# Designing a minibinder for a Zobellviridae coil-containing protein

The starting design is a 63-residue, three-helix minibinder lying against the helices of a coil-containing protein, possibly just one domain of it, from an unclassified Zobellviridae virus. All structures and binding effects described here are computed, not measured.

Target: MKLLSSIKESVEGLIARYDTYKHSKAMLVQVAGDPKIKVRVATDTGRAIYIDGALKDNVLSLLEQAVREEGEALEVVAHQLQVVDQITTTLGDTE

Starting design: DDFDLRDRLAEKAERVIERLERYRRSDNPKIRRIATRLLRHLAVQSRDPGGGAAYLRRIMRSI

The two are predicted to dock like this:
Amino acid sequence: MKLLSSIKESVEGLIARYDTYKHSKAMLVQVAGDPKIKVRVATDTGRAIYIDGALKDNVLSLLEQAVREEGEALEVVAHQLQVVDQITTTLGDTE
Amino acid sequence: DDFDLRDRLAEKAERVIERLERYRRSDNPKIRRIATRLLRHLAVQSRDPGGGAAYLRRIMRSI
């Protein structure tokens, strides 16, 4: 009972991670493609700096790598689900 | 690509979970054990995305 609830939460979490990944990927493409767009770094109190030029390029490079790694992690999970499905089919054939 | 990934994460998981829950009630204790292990793996996937491949390969060999 609690295990099934945990599994449903885990699947919902993966879908949320995918949605965030897709949105982040699209936003980084848009920001990187427009030199007029600056990166805003803000505190909890709303104080902010705006960066562009070489510093913007460096920050975007780090964020692009992080988003790429998240995409790769999500592909690994999707492949693992395919493997679990294959094992489940084999169990059915054995039973 | 992106559409296919979302379907692989959501739709496939639902079908696999249903089948594994049936196998947890199998008369065969090896099948019950493997089904429970696989369900536990699914429960942690959102929190541990990179660590499961060797574990799953080990389970596959045990069949």

Binder helix 1 runs from target Tyr18 toward Gly92, forming salt bridges with Asp19, Glu75 and Asp85. Helix 2 meets target Ile7, Ser10 and Val84, while helix 3 covers Gln80, Val83, Val84 and Ile87.

Each candidate makes replacements in the reference, meaning the best binder so far.

## Val16 to Leu, Ile31 to Val

What affinity change is expected from these replacements?

Result: A predicted increase. In helix 1, Val16 meets only target Asp85, whereas the longer Leu also reaches Leu81, Val84 and Thr88. In helix 2, Val31 keeps target Glu95 and adds Leu91. Broader nonpolar contact plausibly helps, though neither replacement is isolated. This candidate becomes the reference.

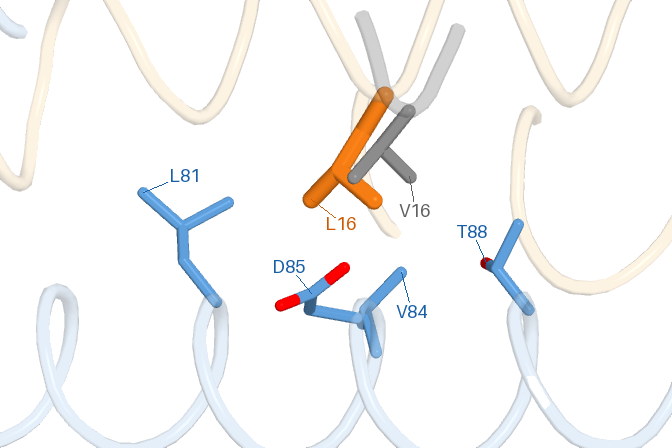
Val16 to Leu beside target Leu81, Val84, Asp85 and Thr88, with the old side chain gray, the new one orange and target residues blue. Each close-up shows one of several predicted models, with close polar atoms joined by dashes; the text follows the consensus of the predictions, so the two can differ.

## Glu14 to Arg, Leu16 to Tyr, Ile59 to Asp

Imagine the reference with these replacements. How would its affinity compare?

Result: Much lower predicted affinity, with no dependable docking. Glu14 has no lasting target partner. Tyr may crowd Leu16's site, and Asp puts charge where Ile59 meets nonpolar target Ile87. Any could contribute.

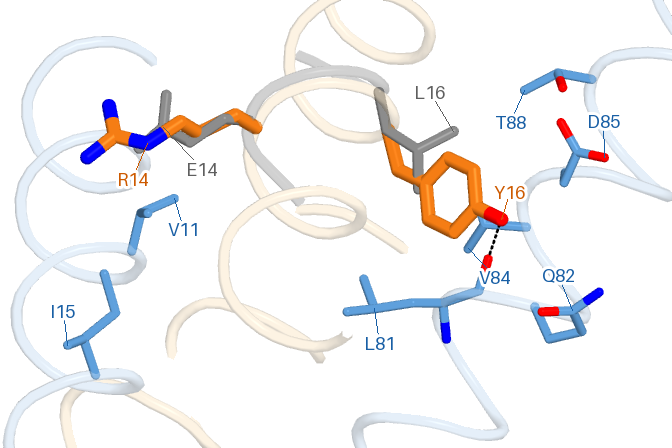
Leu16 to Tyr and Glu14 to Arg, with target Val11, Ile15, Leu81, Val84 and Asp85.

## Leu56 to Ser

How would you describe the impact on binding?

Result: Strongly negative, most likely, and the binder cannot be placed reliably. From helix 3, Leu56 covers target Gln80, Val83, Val84 and Ile87. Small, polar Ser probably leaves this largely hydrophobic patch unfilled.

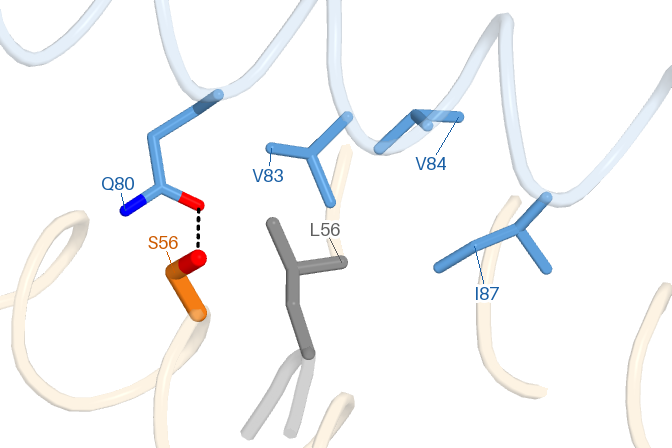
Leu56 to Ser, with target Gln80, Val83, Val84 and Ile87.

## Ser46 to His

What is the expected affinity change?

Result: None to speak of is predicted. At this helix 2 position, His loses target Gly13 but retains Leu14 and hydrogen bonding to Ser10 and Arg17, suggesting room for either polar residue. The reference keeps Ser.

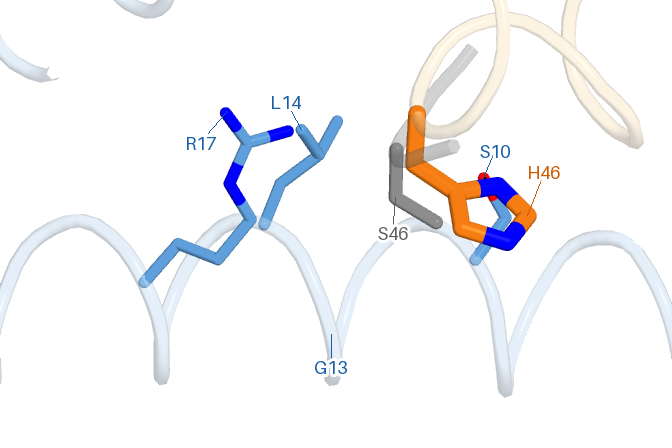
Ser46 to His, with target Ser10, Gly13, Leu14 and Arg17.

## Ala13 to Trp, Arg24 to Phe, Pro49 to Ile

How would this candidate compare with the reference?

Result: Far weaker predicted binding, without a trustworthy bound arrangement. Ala13 sits against target Leu81, where Trp may not fit. Pro49 only grazes target Ala73, Val76 and Gln80, and Arg24 has no consistent partner. Their effects cannot be separated.

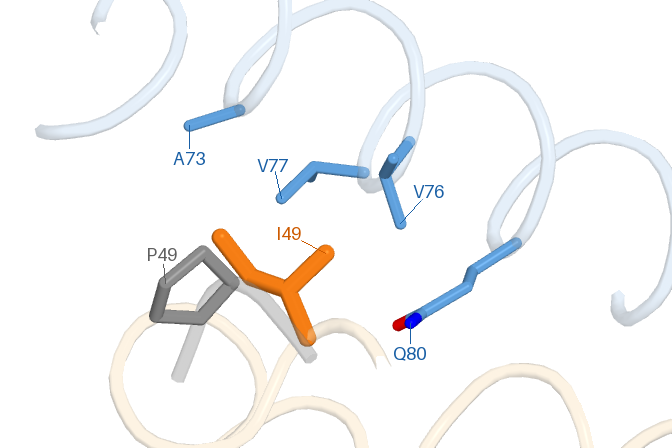
Pro49 to Ile, with target Ala73, Val76, Val77 and Gln80.

## Arg6 to Gln, Leu56 to Ile, Ile63 to Val

What impact do these replacements have on binding?

Result: A large predicted loss, with uncertain docking. Arg6 lies against target Tyr18 and forms a salt bridge with Asp19, which neutral Gln cannot do. Ile branches closer to the backbone than Leu56, and Val shortens the terminal side chain touching target Thr90. No single cause emerges.

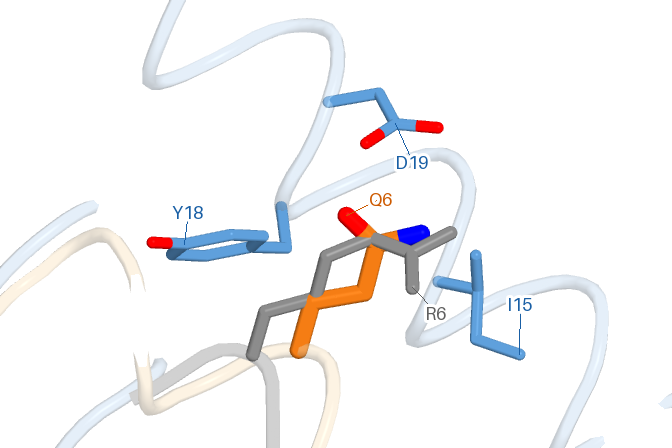
Arg6 to Gln, with target Ile15, Tyr18 and Asp19.

## Leu20 to Tyr, Leu42 to Ser

What change in affinity is expected?

Result: A steep predicted decrease, and no credible placement. Tyr adds bulk where Leu20 meets target Thr88. Leu42 hydrogen-bonds to target Ser10 through its backbone, which Ser could also do, so crowding at 20 or lost hydrophobic support at 42 seems likelier.

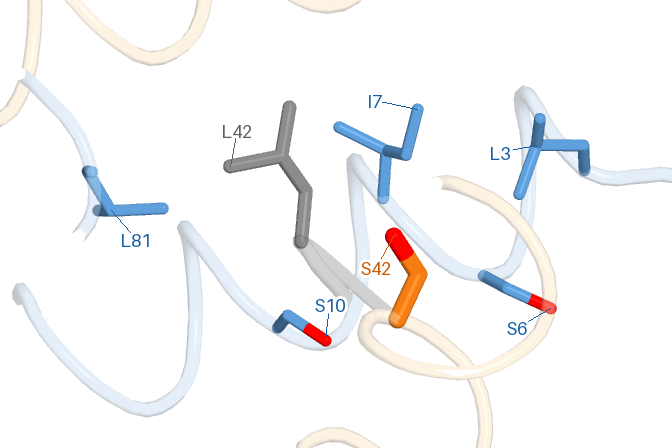
Leu42 to Ser, with target Leu3, Ser6, Ile7, Ser10 and Leu81.

## Gln45 to Met

Suppose only this residue differs from the reference. How does affinity compare?

Result: Comparable predicted affinity. From helix 2, both side chains touch target Val77 and Leu81, so the amide appears dispensable. New hydrogen bonds elsewhere, including binder His41 to target Gln80, bring no evident benefit. Met is not adopted.

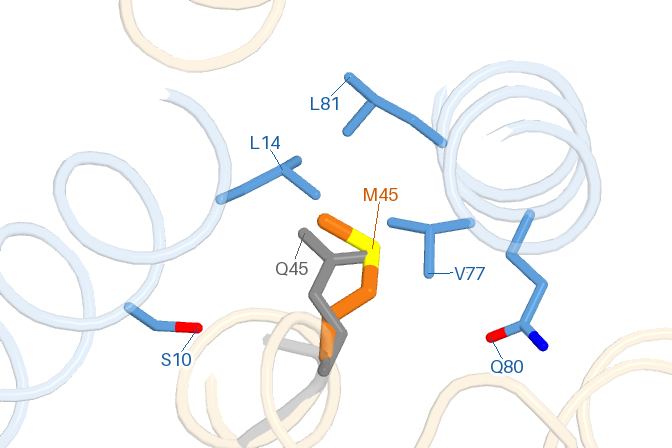
Gln45 to Met, with target Ser10, Leu14, Val77, Gln80 and Leu81.

## Leu9 to Arg, Glu21 to Lys, Met60 to Asn

How would you describe their effect on binding?

Result: Very negative, most likely, with no reliable complex. Arg brings charge to Leu9's hydrophobic site among target Leu74, Val77 and Ala78. Asn may be too short to replace Met60 against target Ile87, while Glu21 merely brushes target Leu4. Their individual roles remain unresolved.

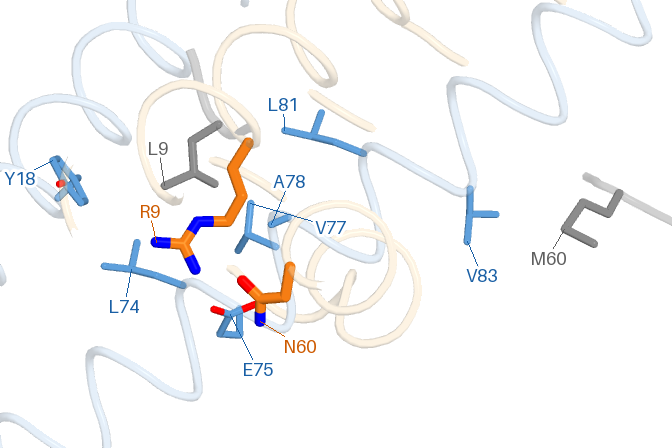
Leu9 to Arg and Met60 to Asn, laid onto the reference's pose near target Leu74, Val77, Ala78 and Val83.

## Leu20 to Phe

What is the expected affinity change for this candidate?

Result: A large predicted decrease. Phe keeps target Thr88 and adds Leu4, Ile7 and Val84. However, binder Ile17, Leu38 and Ala43 lose target Ile7, Val84 and Ser6, respectively. The ring may wedge the helices apart, so extra contacts need not mean a better fit.

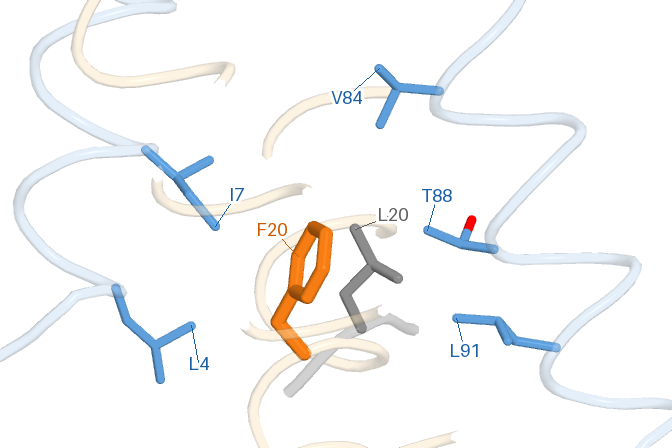
Leu20 to Phe, with target Leu4, Ile7, Val84, Thr88 and Leu91.

## Leu5 to Val

Imagine this replacement alone. How would affinity compare?

Result: Lower predicted affinity than the reference. Early in helix 1, Leu5 reaches target Tyr18, Leu74 and Glu75. Val holds none of them steadily, apparently being too short.

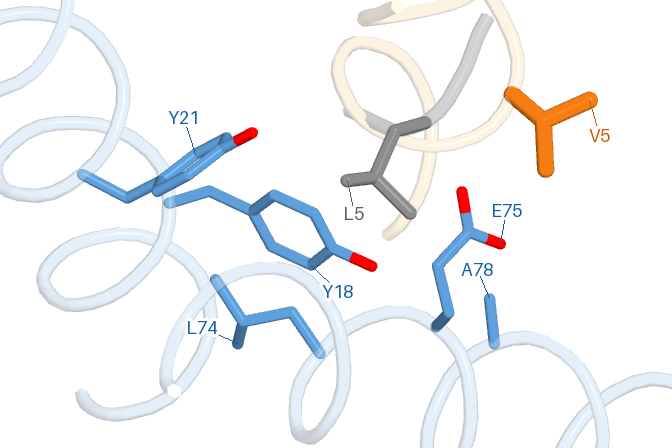
Leu5 to Val, with target Tyr18, Tyr21, Leu74, Glu75 and Ala78.

## Arg8 to Tyr, Leu9 to Asp, Leu56 to Phe

What is their impact on binding?

Result: Sharply negative in the prediction, with docking unresolved. Tyr cannot keep Arg8's salt bridge to target Glu75, Asp charges Leu9's hydrophobic site, and Phe adds bulk near target Val83 and Val84. Each is a plausible liability.

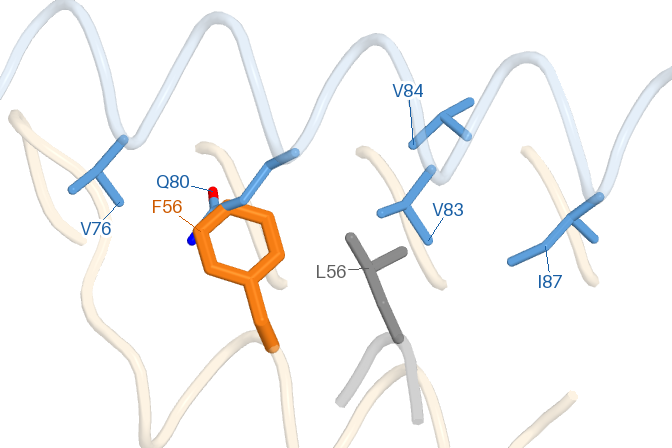
Leu56 to Phe, laid onto the reference's pose near target Gln80, Val83, Val84 and Ile87.

## Gly50 to Tyr

What affinity change should you expect?

Result: A predicted increase. Gly50 in helix 3 has no lasting target contact, whereas Tyr rests against target Ala73 and Val76. Covering this nonpolar surface probably helps. Binder His41 also gains a hydrogen bond to target Gln80, while binder Ile59 and Ile63 lose their target contacts. This becomes the reference.

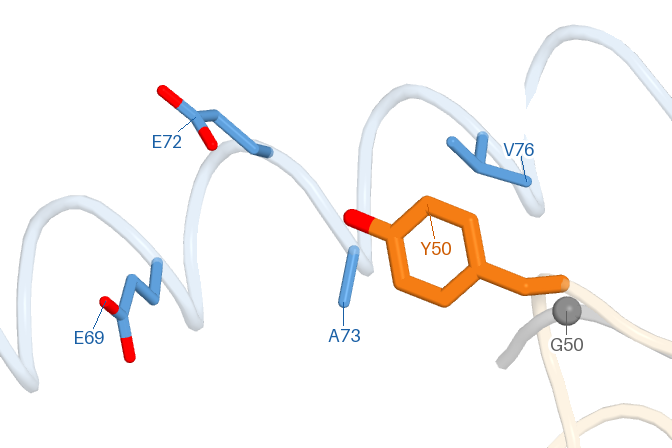
Gly50 to Tyr, with target Glu69, Glu72, Ala73 and Val76.

## Arg15 to Glu, Gln45 to Ala, Met60 to Arg

How would this version compare with the reference?

Result: Much higher predicted affinity. Neither residue at 15 holds a target partner. Ala45 gives up target Leu81 and only skims Val77 and Gln80. Arg60 keeps target Ile87 and adds Val83, presumably through its long hydrocarbon stem. Binder Ala53 gains a backbone hydrogen bond to target Gln80, perhaps because Ala45 lets helix 3 settle differently. The credit belongs to the set, which becomes the reference.

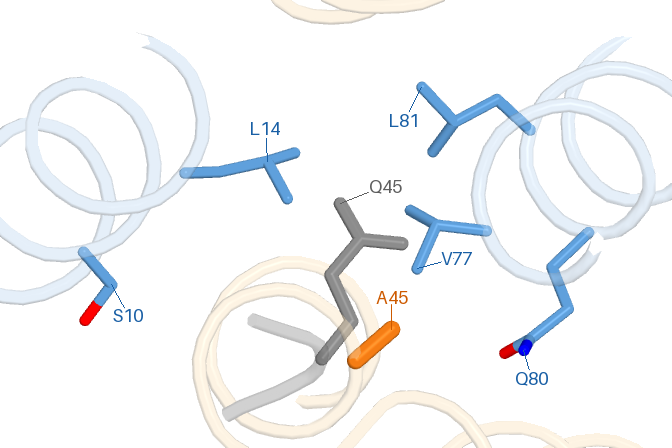
Gln45 to Ala, with target Ser10, Leu14, Val77, Gln80 and Leu81.

## Leu38 to Val

How would you describe this replacement's impact?

Result: Strongly negative, most likely. From helix 2, Val still touches target Val84 and Ile87, and contacts elsewhere are both gained and lost, leaving the drop largely unexplained. The shorter side chain may fill the site poorly or destabilize the helix.

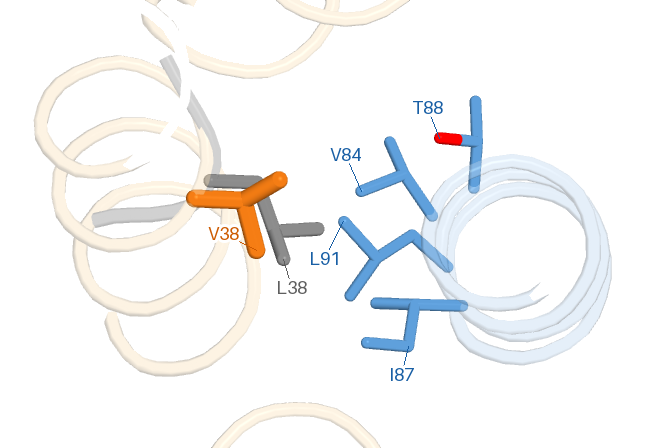
Leu38 to Val, with target Val84, Ile87, Thr88 and Leu91.

## Leu56 to Phe

What affinity change is expected from this replacement alone?

Result: A large predicted decrease. Phe keeps target Val83 and gains Ile87 but loses Gln80 and Val84. Since Ser also fares badly here, the site seems to select for Leu's size and shape as well as its hydrophobicity.

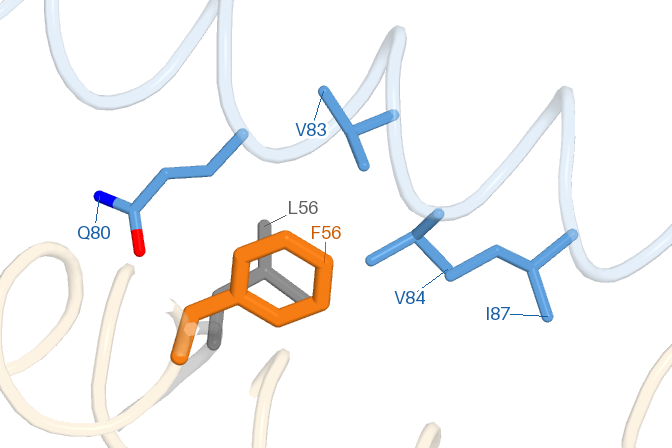
Leu56 to Phe, with target Gln80, Val83, Val84 and Ile87.

## What the target wants from a binder

The best design carries Glu15, Leu16, Val31, Ala45, Tyr50 and Arg60. Its interface is confidently modelled, and its predicted binding far exceeds the starting design's.

Final design: DDFDLRDRLAEKAEELIERLERYRRSDNPKVRRIATRLLRHLAVASRDPYGGAAYLRRIRRSI

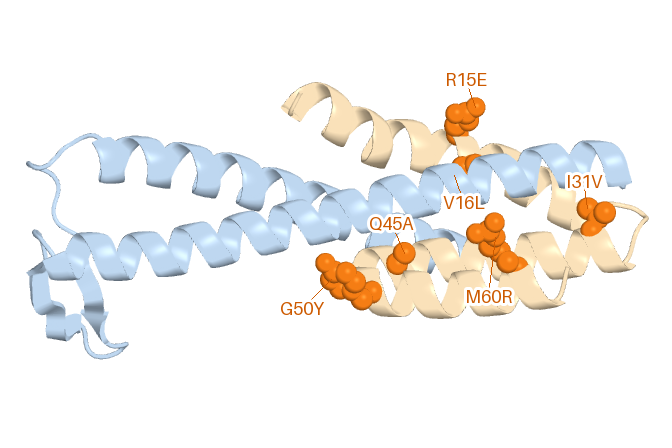
The final complex, with the target pale blue, the binder pale orange and side chains that differ from the start as orange spheres.

The predictions favor well-fitted aliphatic side chains along the target's hydrophobic surface. Single replacements support Leu at binder positions 5, 20, 38 and 56, and a Tyr at 50 covering target Ala73 and Val76. Leu9, Leu16 and Arg60 also carry the interface, though their evidence comes from combined replacements, as does that for the salt bridges from binder Arg6 and Arg8 to target Asp19 and Glu75. Positions 45 and 46 appear more tolerant.

The predictions argue against shortening binder Leu5, Leu38 or Leu56, against aromatic rings at 20 or 56 and, less certainly, against charge at 9.